# Side-chain replacements in a minibinder against a bacterial DUF402 protein

The target was a bacterial DUF402 domain-containing protein.

Target sequence: MDLQTIIEKKHFLDGTLIEYNCTLVHIEEKLGILKYIVEKPYNISGLILPKGTVTYGFYWTDRRYTLYRWYYRGKNIGNYFNIADRIKLEDNEFHWRDLILDVLVKFDHTPQILDEDELPENIDEELRKYIDQSIDDIMTNFMEILAETDLLI

Starting binder sequence: GRLEKILKKLRELFEKFVKFVAKVTRKFPKNLEKIFEEFLKRIESGEDPEEALEEFKEDVKMAIHGFIEQIEELAKLLVKRMKRVIKQ

Modelled complex:
């Protein structure tokens, strides 16, 4: 069975764009799931992602975040919520805009809000409210969100 | 005045924080109930009860740790939001 390539297009507030080639795992009306294999080690605030780590990306068109779930040797090693808007699922491209803040939930289910000091002080008030609502959703619901995605992969 | 607006916003932030803590706190016993049910199922499936009990103990410790860290992170968020209000 042939695997479909989907380009993940990550947009930033300053208009820059980063693209990644990913494998389509699942798509339905308001949710897409992509798979990506980490090609070299990364360090995310003390969490090491070894080469070969499997990343499952979850893209909900009606939520204020996307989610990366990282698996190494079949075990979840970390979960990374990206605060996001403008999430679109197109035939060959998934789009989202990175709003800087992230929430890392380690394998022991401890949450940590990341990169808050990188958010511009002069951002639009409505965008600030959007970001705050996303953080509130994640911080109060992440266990249920992770359990929900366990059923999908 | 300005002081009255600041105090009102600080109270609103604190009330929201209390609501989030209450929501998270209400979920915690359900998590413990799930851990307990898994412990019973392991015994029913034939696992040595003392081994199952030791895993239950560790699962409860991990759940308590996670709950505490979640509340702590919510509190850090509250303080950061209050700082924004005060600096305006």

All structures and changes in binding described here were predicted by computation, and none was confirmed by measurement.

## Phe20→Gln

Phe20, in the binder's first helix, rested against target Asp136 and Thr140. With glutamine in its place, predicted affinity held about level. Gln20 made a hydrogen bond to Asp136, which may have offset the lost ring packing. The starting sequence remained the working design.

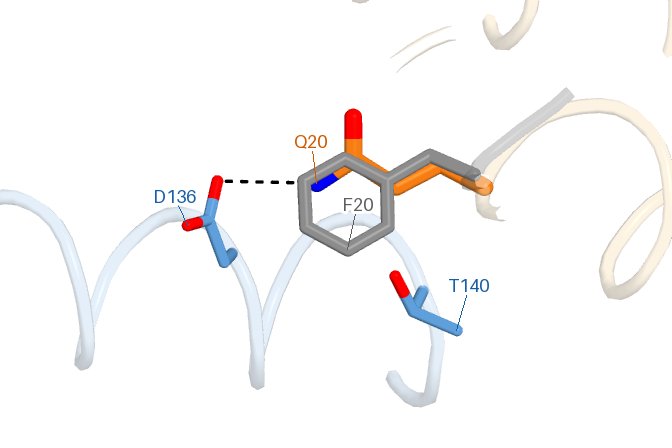
Phe20→Gln near target Asp136 and Thr140, with the old side chain gray, the new one orange and target residues blue. Only one of the repeated predictions is pictured each time, with dashes for its possible hydrogen bonds; some don't hold up in repeat predictions, and the text doesn't count them.

## Arg84→Asp

Arg84, in the binder's second helix, formed a salt bridge with target Asp132 while lying against the like-charged Arg128. Incorporating aspartate was predicted to reduce affinity sharply. The variant had no reliable bound structure, probably because an attraction to Asp132 had become a repulsion.

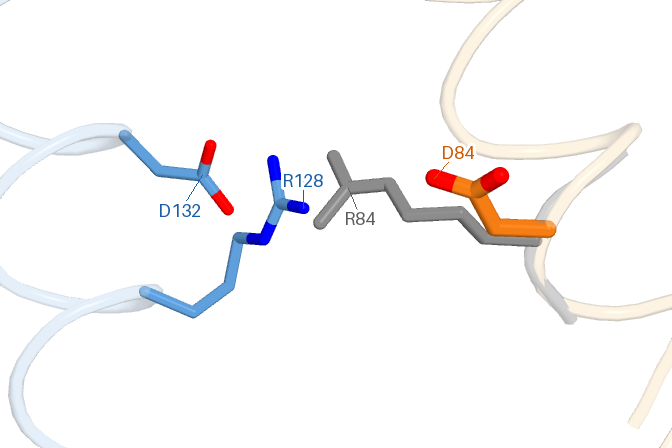
Arg84→Asp, overlaid on the earlier pose, with target Arg128 and Asp132.

## Arg81→Lys

Binder Arg81, in the second helix, paired with target Asp132 and Asp136 and hydrogen-bonded to the Asp132 backbone. The lysine variant was expected to bind far more weakly than the working design, and it could not be placed with confidence. Charge alone seemed insufficient: arginine's broad guanidinium group can reach several partners more readily than lysine's single amine.

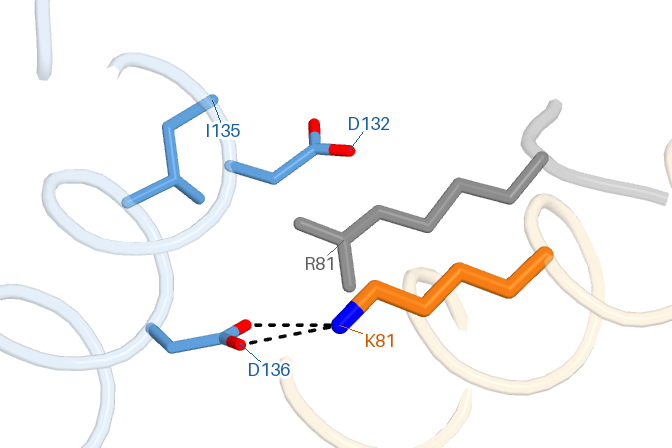
Arg81→Lys beside target Asp132, Ile135 and Asp136.

## Leu77→Gln

Leu77, on the binder's second helix, nestled against target Ile113 and Ile135. When glutamine went in, computed affinity fell steeply. No dependable binding mode emerged, plausibly because two isoleucine side chains offer a polar amide no hydrogen bonds in exchange for the water it sheds.

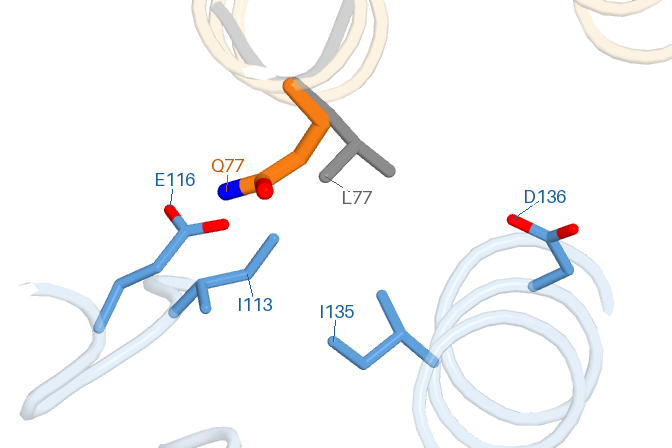
Leu77→Gln, overlaid on the earlier pose, near target Ile113 and Ile135.

## Lys23→Leu

In the binder's first helix, Lys23 lay along target Thr140 and donated a hydrogen bond to Asn141. Introducing leucine greatly reduced modelled affinity and left the binder's placement uncertain. Leucine can mimic lysine's hydrocarbon stem but not its polar tip, so the missing bond to Asn141 was a likely cause.

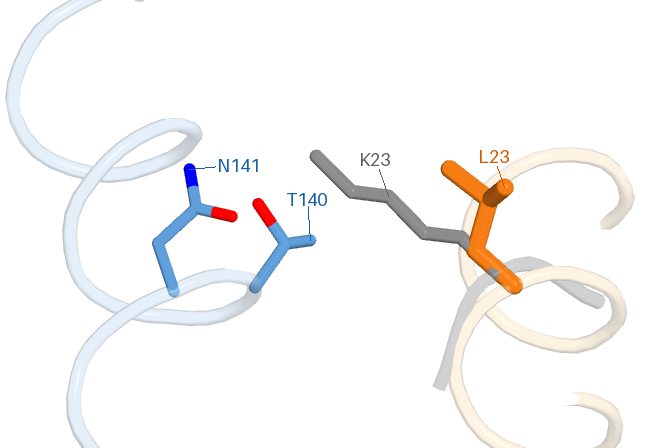
Lys23→Leu, overlaid on the earlier pose, with target Thr140 and Asn141.

## Leu77→Ile

This replacement exchanged binder Leu77, the partner of target Ile113 and Ile135, for its isomer. The variant was expected to bind more weakly than the working design. Ile77 kept Ile113 but lost Ile135, and binder Leu74 lost its contact with target Met139. Shape evidently mattered as well as hydrophobicity, with branching nearer the backbone fitting this patch less well.

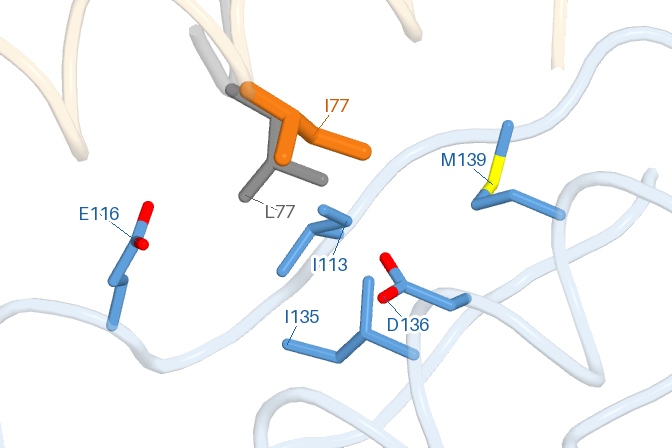
Leu77→Ile among target Ile113, Ile135 and Met139.

## Phe20→His/Gln70→Leu/Arg81→Met

Binder Gln70, in the second helix, touched target Pro111 and Phe142 and hydrogen-bonded to the Met139 backbone. Binder Phe20 covered target Asp136 and Thr140, while binder Arg81 bridged target Asp132 and Asp136. With all three replaced, predicted affinity dropped heavily, and no convincing complex formed. Leucine and methionine cannot make the polar bonds of the side chains they displaced, but the loss could not be assigned to any one replacement.

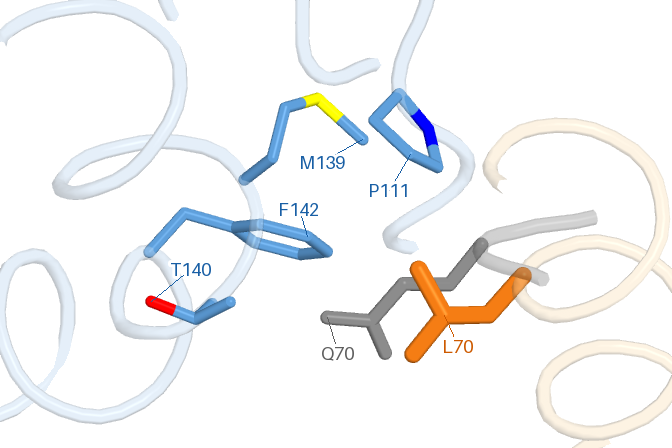
Gln70→Leu, overlaid on the earlier pose, near target Pro111, Met139 and Phe142.

## Asn31→His

Asn31, in the binder's first helix, had no lasting contact with the target. Incorporating histidine was predicted to boost affinity. His31 reached target Met143, and its ring probably extended the interface by giving the methionine a flat surface to lie on. This variant became the working design.

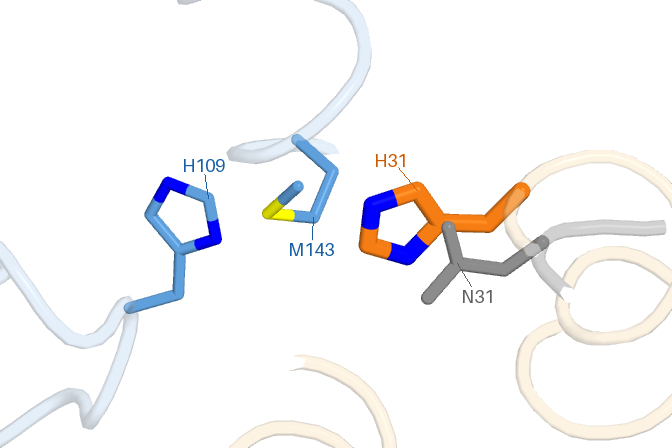
Asn31→His beside target His109 and Met143.

## Lys27→Tyr/Ala75→Phe/Lys80→Gln

Lys27, in the binder's first helix, hydrogen-bonded to target Asn141 and the Thr140 backbone and formed a salt bridge with Glu144. In the second helix, Ala75 had no steady target partner and Lys80 paired with target Glu116. The triple variant was expected to bind much more weakly, and its position on the target was unresolved. Removing both lysines' salt bridges was a plausible cause, though their separate effects were unknown.

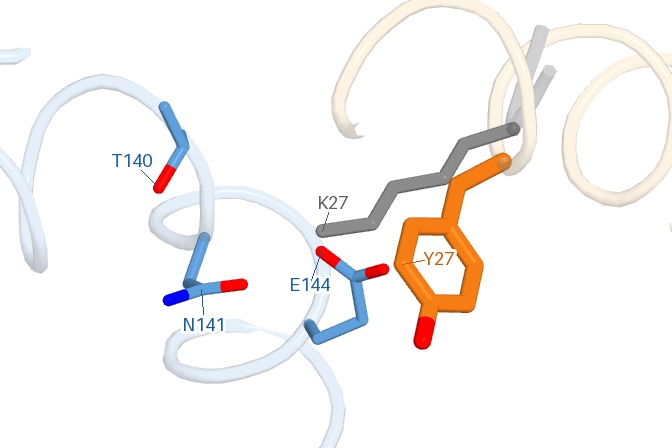
Lys27→Tyr from the triple variant, overlaid on the earlier pose, with target Thr140, Asn141 and Glu144.

## Lys27→Tyr

Here tyrosine alone replaced binder Lys27, the polar link to target Thr140, Asn141 and Glu144. Once it was in, computed affinity fell sharply, again without a trustworthy bound structure. This replacement was thus enough for a large predicted loss in this background, perhaps because the ring gave up lysine's bonds without finding a seat of its own.

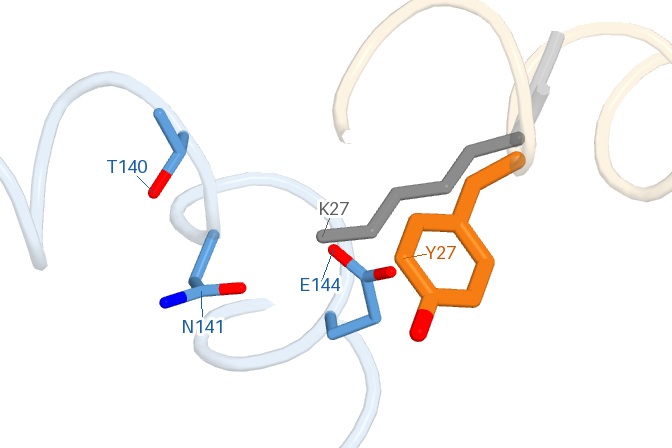
Lys27→Tyr, overlaid on the earlier pose, near target Thr140, Asn141 and Glu144.

## Val24→Leu

Val24, in the binder's first helix, sat against target Thr140. Introducing leucine reduced predicted affinity severely. The variant found no well-defined placement, suggesting that there was little room for a longer side chain opposite Thr140.

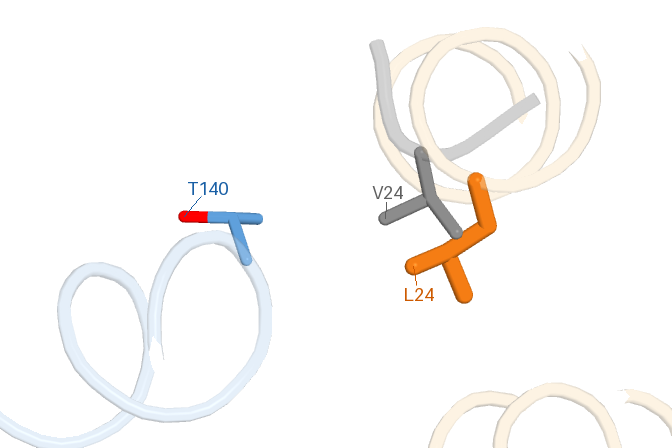
Val24→Leu next to target Thr140.

## Lys27→Leu

Leucine replaced binder Lys27, which engaged target Thr140, Asn141 and Glu144. The variant was expected to bind far more weakly than the working design. The binder shifted, bringing Leu27 onto target Thr110 and Met143. Binder Phe20 and Lys23 left target Thr140 for Met139, and Lys23 lost its bond to Asn141. Lys27 therefore appeared to help hold the first helix in register.

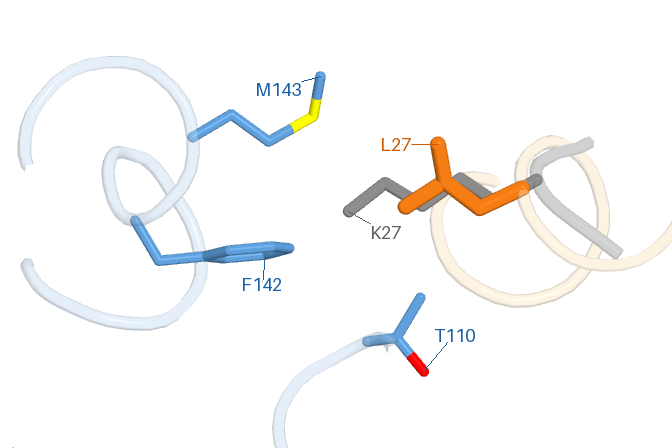
Lys27→Leu, with the old binder overlaid on the new pose, near target Thr110, Phe142 and Met143.

## Glu73→Pro

Glu73, within the binder's second helix, touched target Met139 and hydrogen-bonded to the Ile113 backbone. With proline there, modelled affinity fell a long way. Pro73 met target Pro111 in a displaced pose, and binder Lys27 lost its hydrogen bonds and its packing against target Glu144. Proline lacks a backbone NH and probably distorted the helix, with effects across the interface.

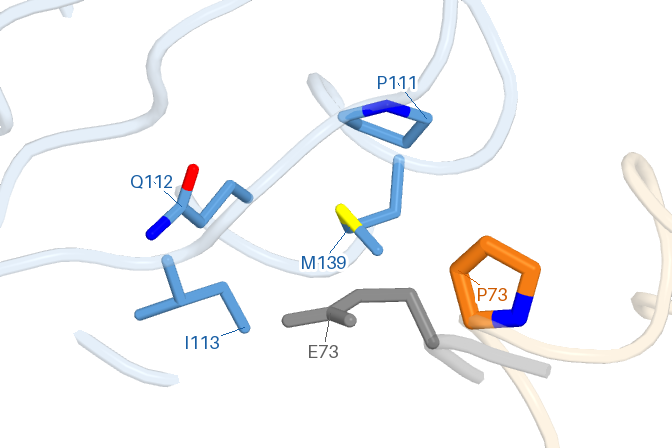
Glu73→Pro among target Pro111, Gln112, Ile113 and Met139.

## Arg84→Glu

Binder Arg84 still lay beside target Arg128 and paired with Asp132. Incorporating glutamate was predicted to cut affinity drastically, and no credible pose remained. Both acids had now fared alike, implying that pairing with Asp132 was worth more than any attraction to Arg128.

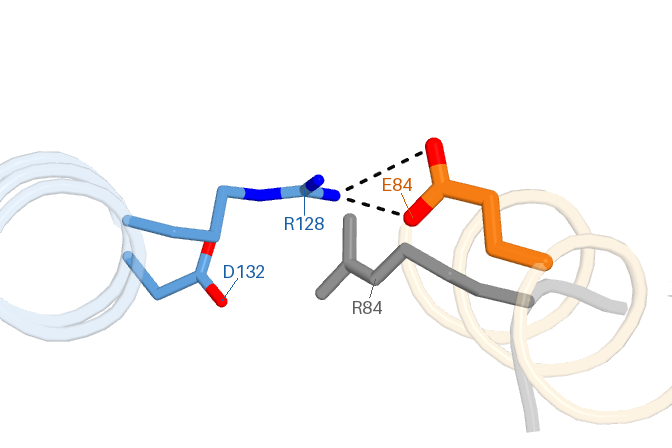
Arg84→Glu beside target Arg128 and Asp132.

## Lys9→Glu/Val24→Ala/Lys27→Tyr

All three positions lay in the binder's first helix. Lys9 made no persistent target contact, Val24 touched target Thr140, and Lys27 bonded to target Thr140, Asn141 and Glu144. When the replacements went in together, predicted affinity rose.

Tyr27 lay against target Met143 and Glu144, Ala24 only grazed Thr140, and Glu9 gained no steady partner. Binder Lys34 acquired a salt bridge to target Asp150, and binder Gln70 a hydrogen bond to the target's Thr140 backbone. Binder Lys16 lost its bridge to target Asp136, and Arg84 stopped packing against target Arg128.

Since tyrosine alone had fared badly, its effect depended on its companions. The smaller Ala24 may have let the helix settle so that the ring fitted, but neither Ala24 nor Glu9 was tested alone. All three joined His31 in the working design.

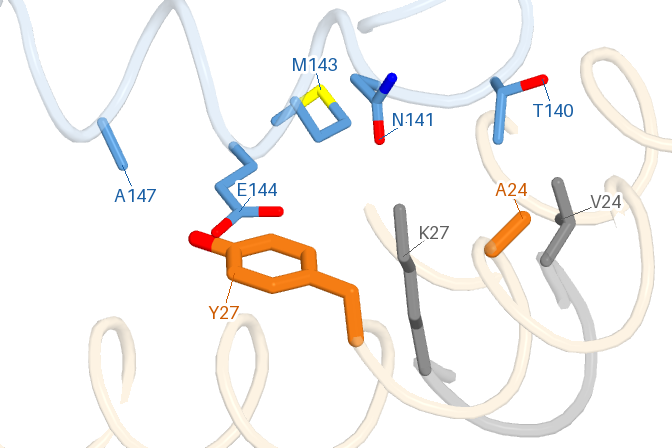
Lys27→Tyr and Val24→Ala near target Thr140, Met143 and Glu144.

## Tyr27→Leu

Binder Tyr27 now spanned target Met143 and Glu144. Substituting leucine greatly reduced computed affinity. Leu27 touched only Glu144, and binder Lys23 and Gln70 lost their contacts with target Thr140. Binder Lys16 and Lys80 gained contacts with target Asp136 and Glu116, respectively, apparently without compensating. Leucine seemed too small to span the surface covered by the ring.

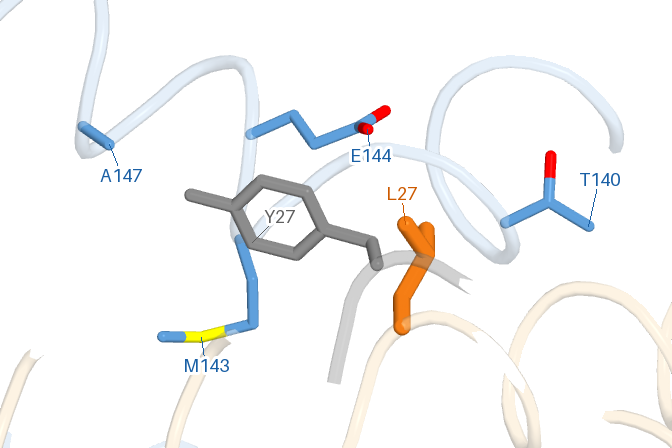
Tyr27→Leu among target Thr140, Met143, Glu144 and Ala147.

## Gln70→Asp

Binder Gln70 hydrogen-bonded to the backbone of target Met139 and Thr140 and leaned on Phe142. The aspartate variant was expected to bind much more weakly, and it yielded no reliable complex. Aspartate is shorter, negatively charged and unable to donate hydrogen bonds, which probably made it a poor partner for backbone carbonyls.

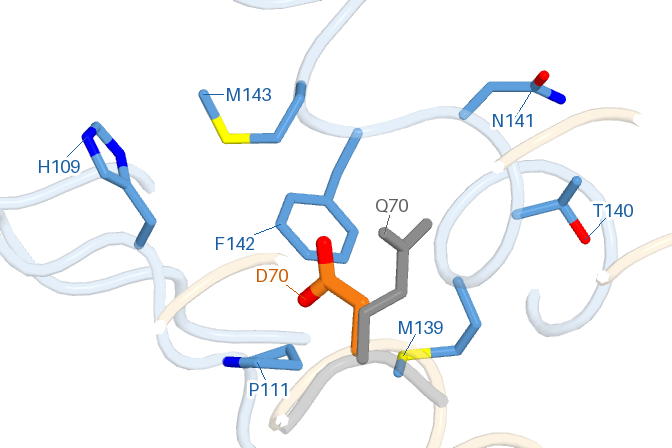
Gln70→Asp, overlaid on the earlier pose, near target Met139, Thr140 and Phe142.

## Glu73→Met

In the working design, binder Glu73 touched target Pro111 and Met139 but no longer bonded to Ile113. With methionine in its place, predicted affinity rose. Met73 contacted only Met139, so added contacts did not explain the gain. A flexible, uncharged side chain may simply have cost less to bury there than a carboxylate. The replacement was kept.

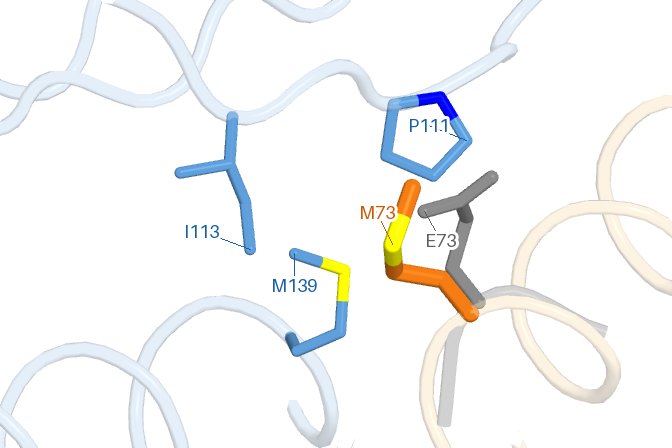
Glu73→Met beside target Pro111, Ile113 and Met139.

## Lys9→Glu/Val24→Ala/Lys27→Tyr/Asn31→His/Glu73→Met

The best design overall carried these five replacements and was predicted to bind far better than the starting one, with a confidently modelled interface.

Final binder sequence: GRLEKILKELRELFEKFVKFVAKATRYFPKHLEKIFEEFLKRIESGEDPEEALEEFKEDVKMAIHGFIEQIEMLAKLLVKRMKRVIKQ

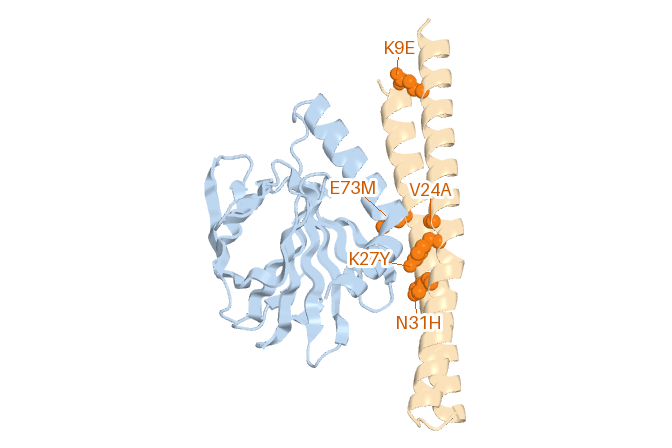
The final complex, with the target pale blue, the binder pale orange and the side chains that differ from the start as orange spheres.

On the binder's second helix, the predictions favored arginine at 81, facing target Asp132 and Asp136, and at 84, facing Asp132. They preferred leucine at 77 and methionine at 73 for the hydrophobic surface around target Ile135 and Met139, and glutamine at 70 for hydrogen bonds to the target backbone. Binder Met62, Glu69, Leu74 and Lys80 also made contact but were never varied alone.

On the first helix, they favored lysine at 23 for target Asn141 and histidine at 31 for target His109 and Met143. Tyrosine at 27 was favored only in the company of Ala24 and Glu9, and lysine was preferred without them. Position 20 accepted either phenylalanine or glutamine.

The predictions argued against acids at binder positions 70 and 84, proline at 73, glutamine at 77, and leucine at 23 or 27. Even the conservative Arg81→Lys, Val24→Leu and, less severely, Leu77→Ile lowered predicted affinity, so this target appeared to select for side-chain shape and reach as well as charge and hydrophobicity.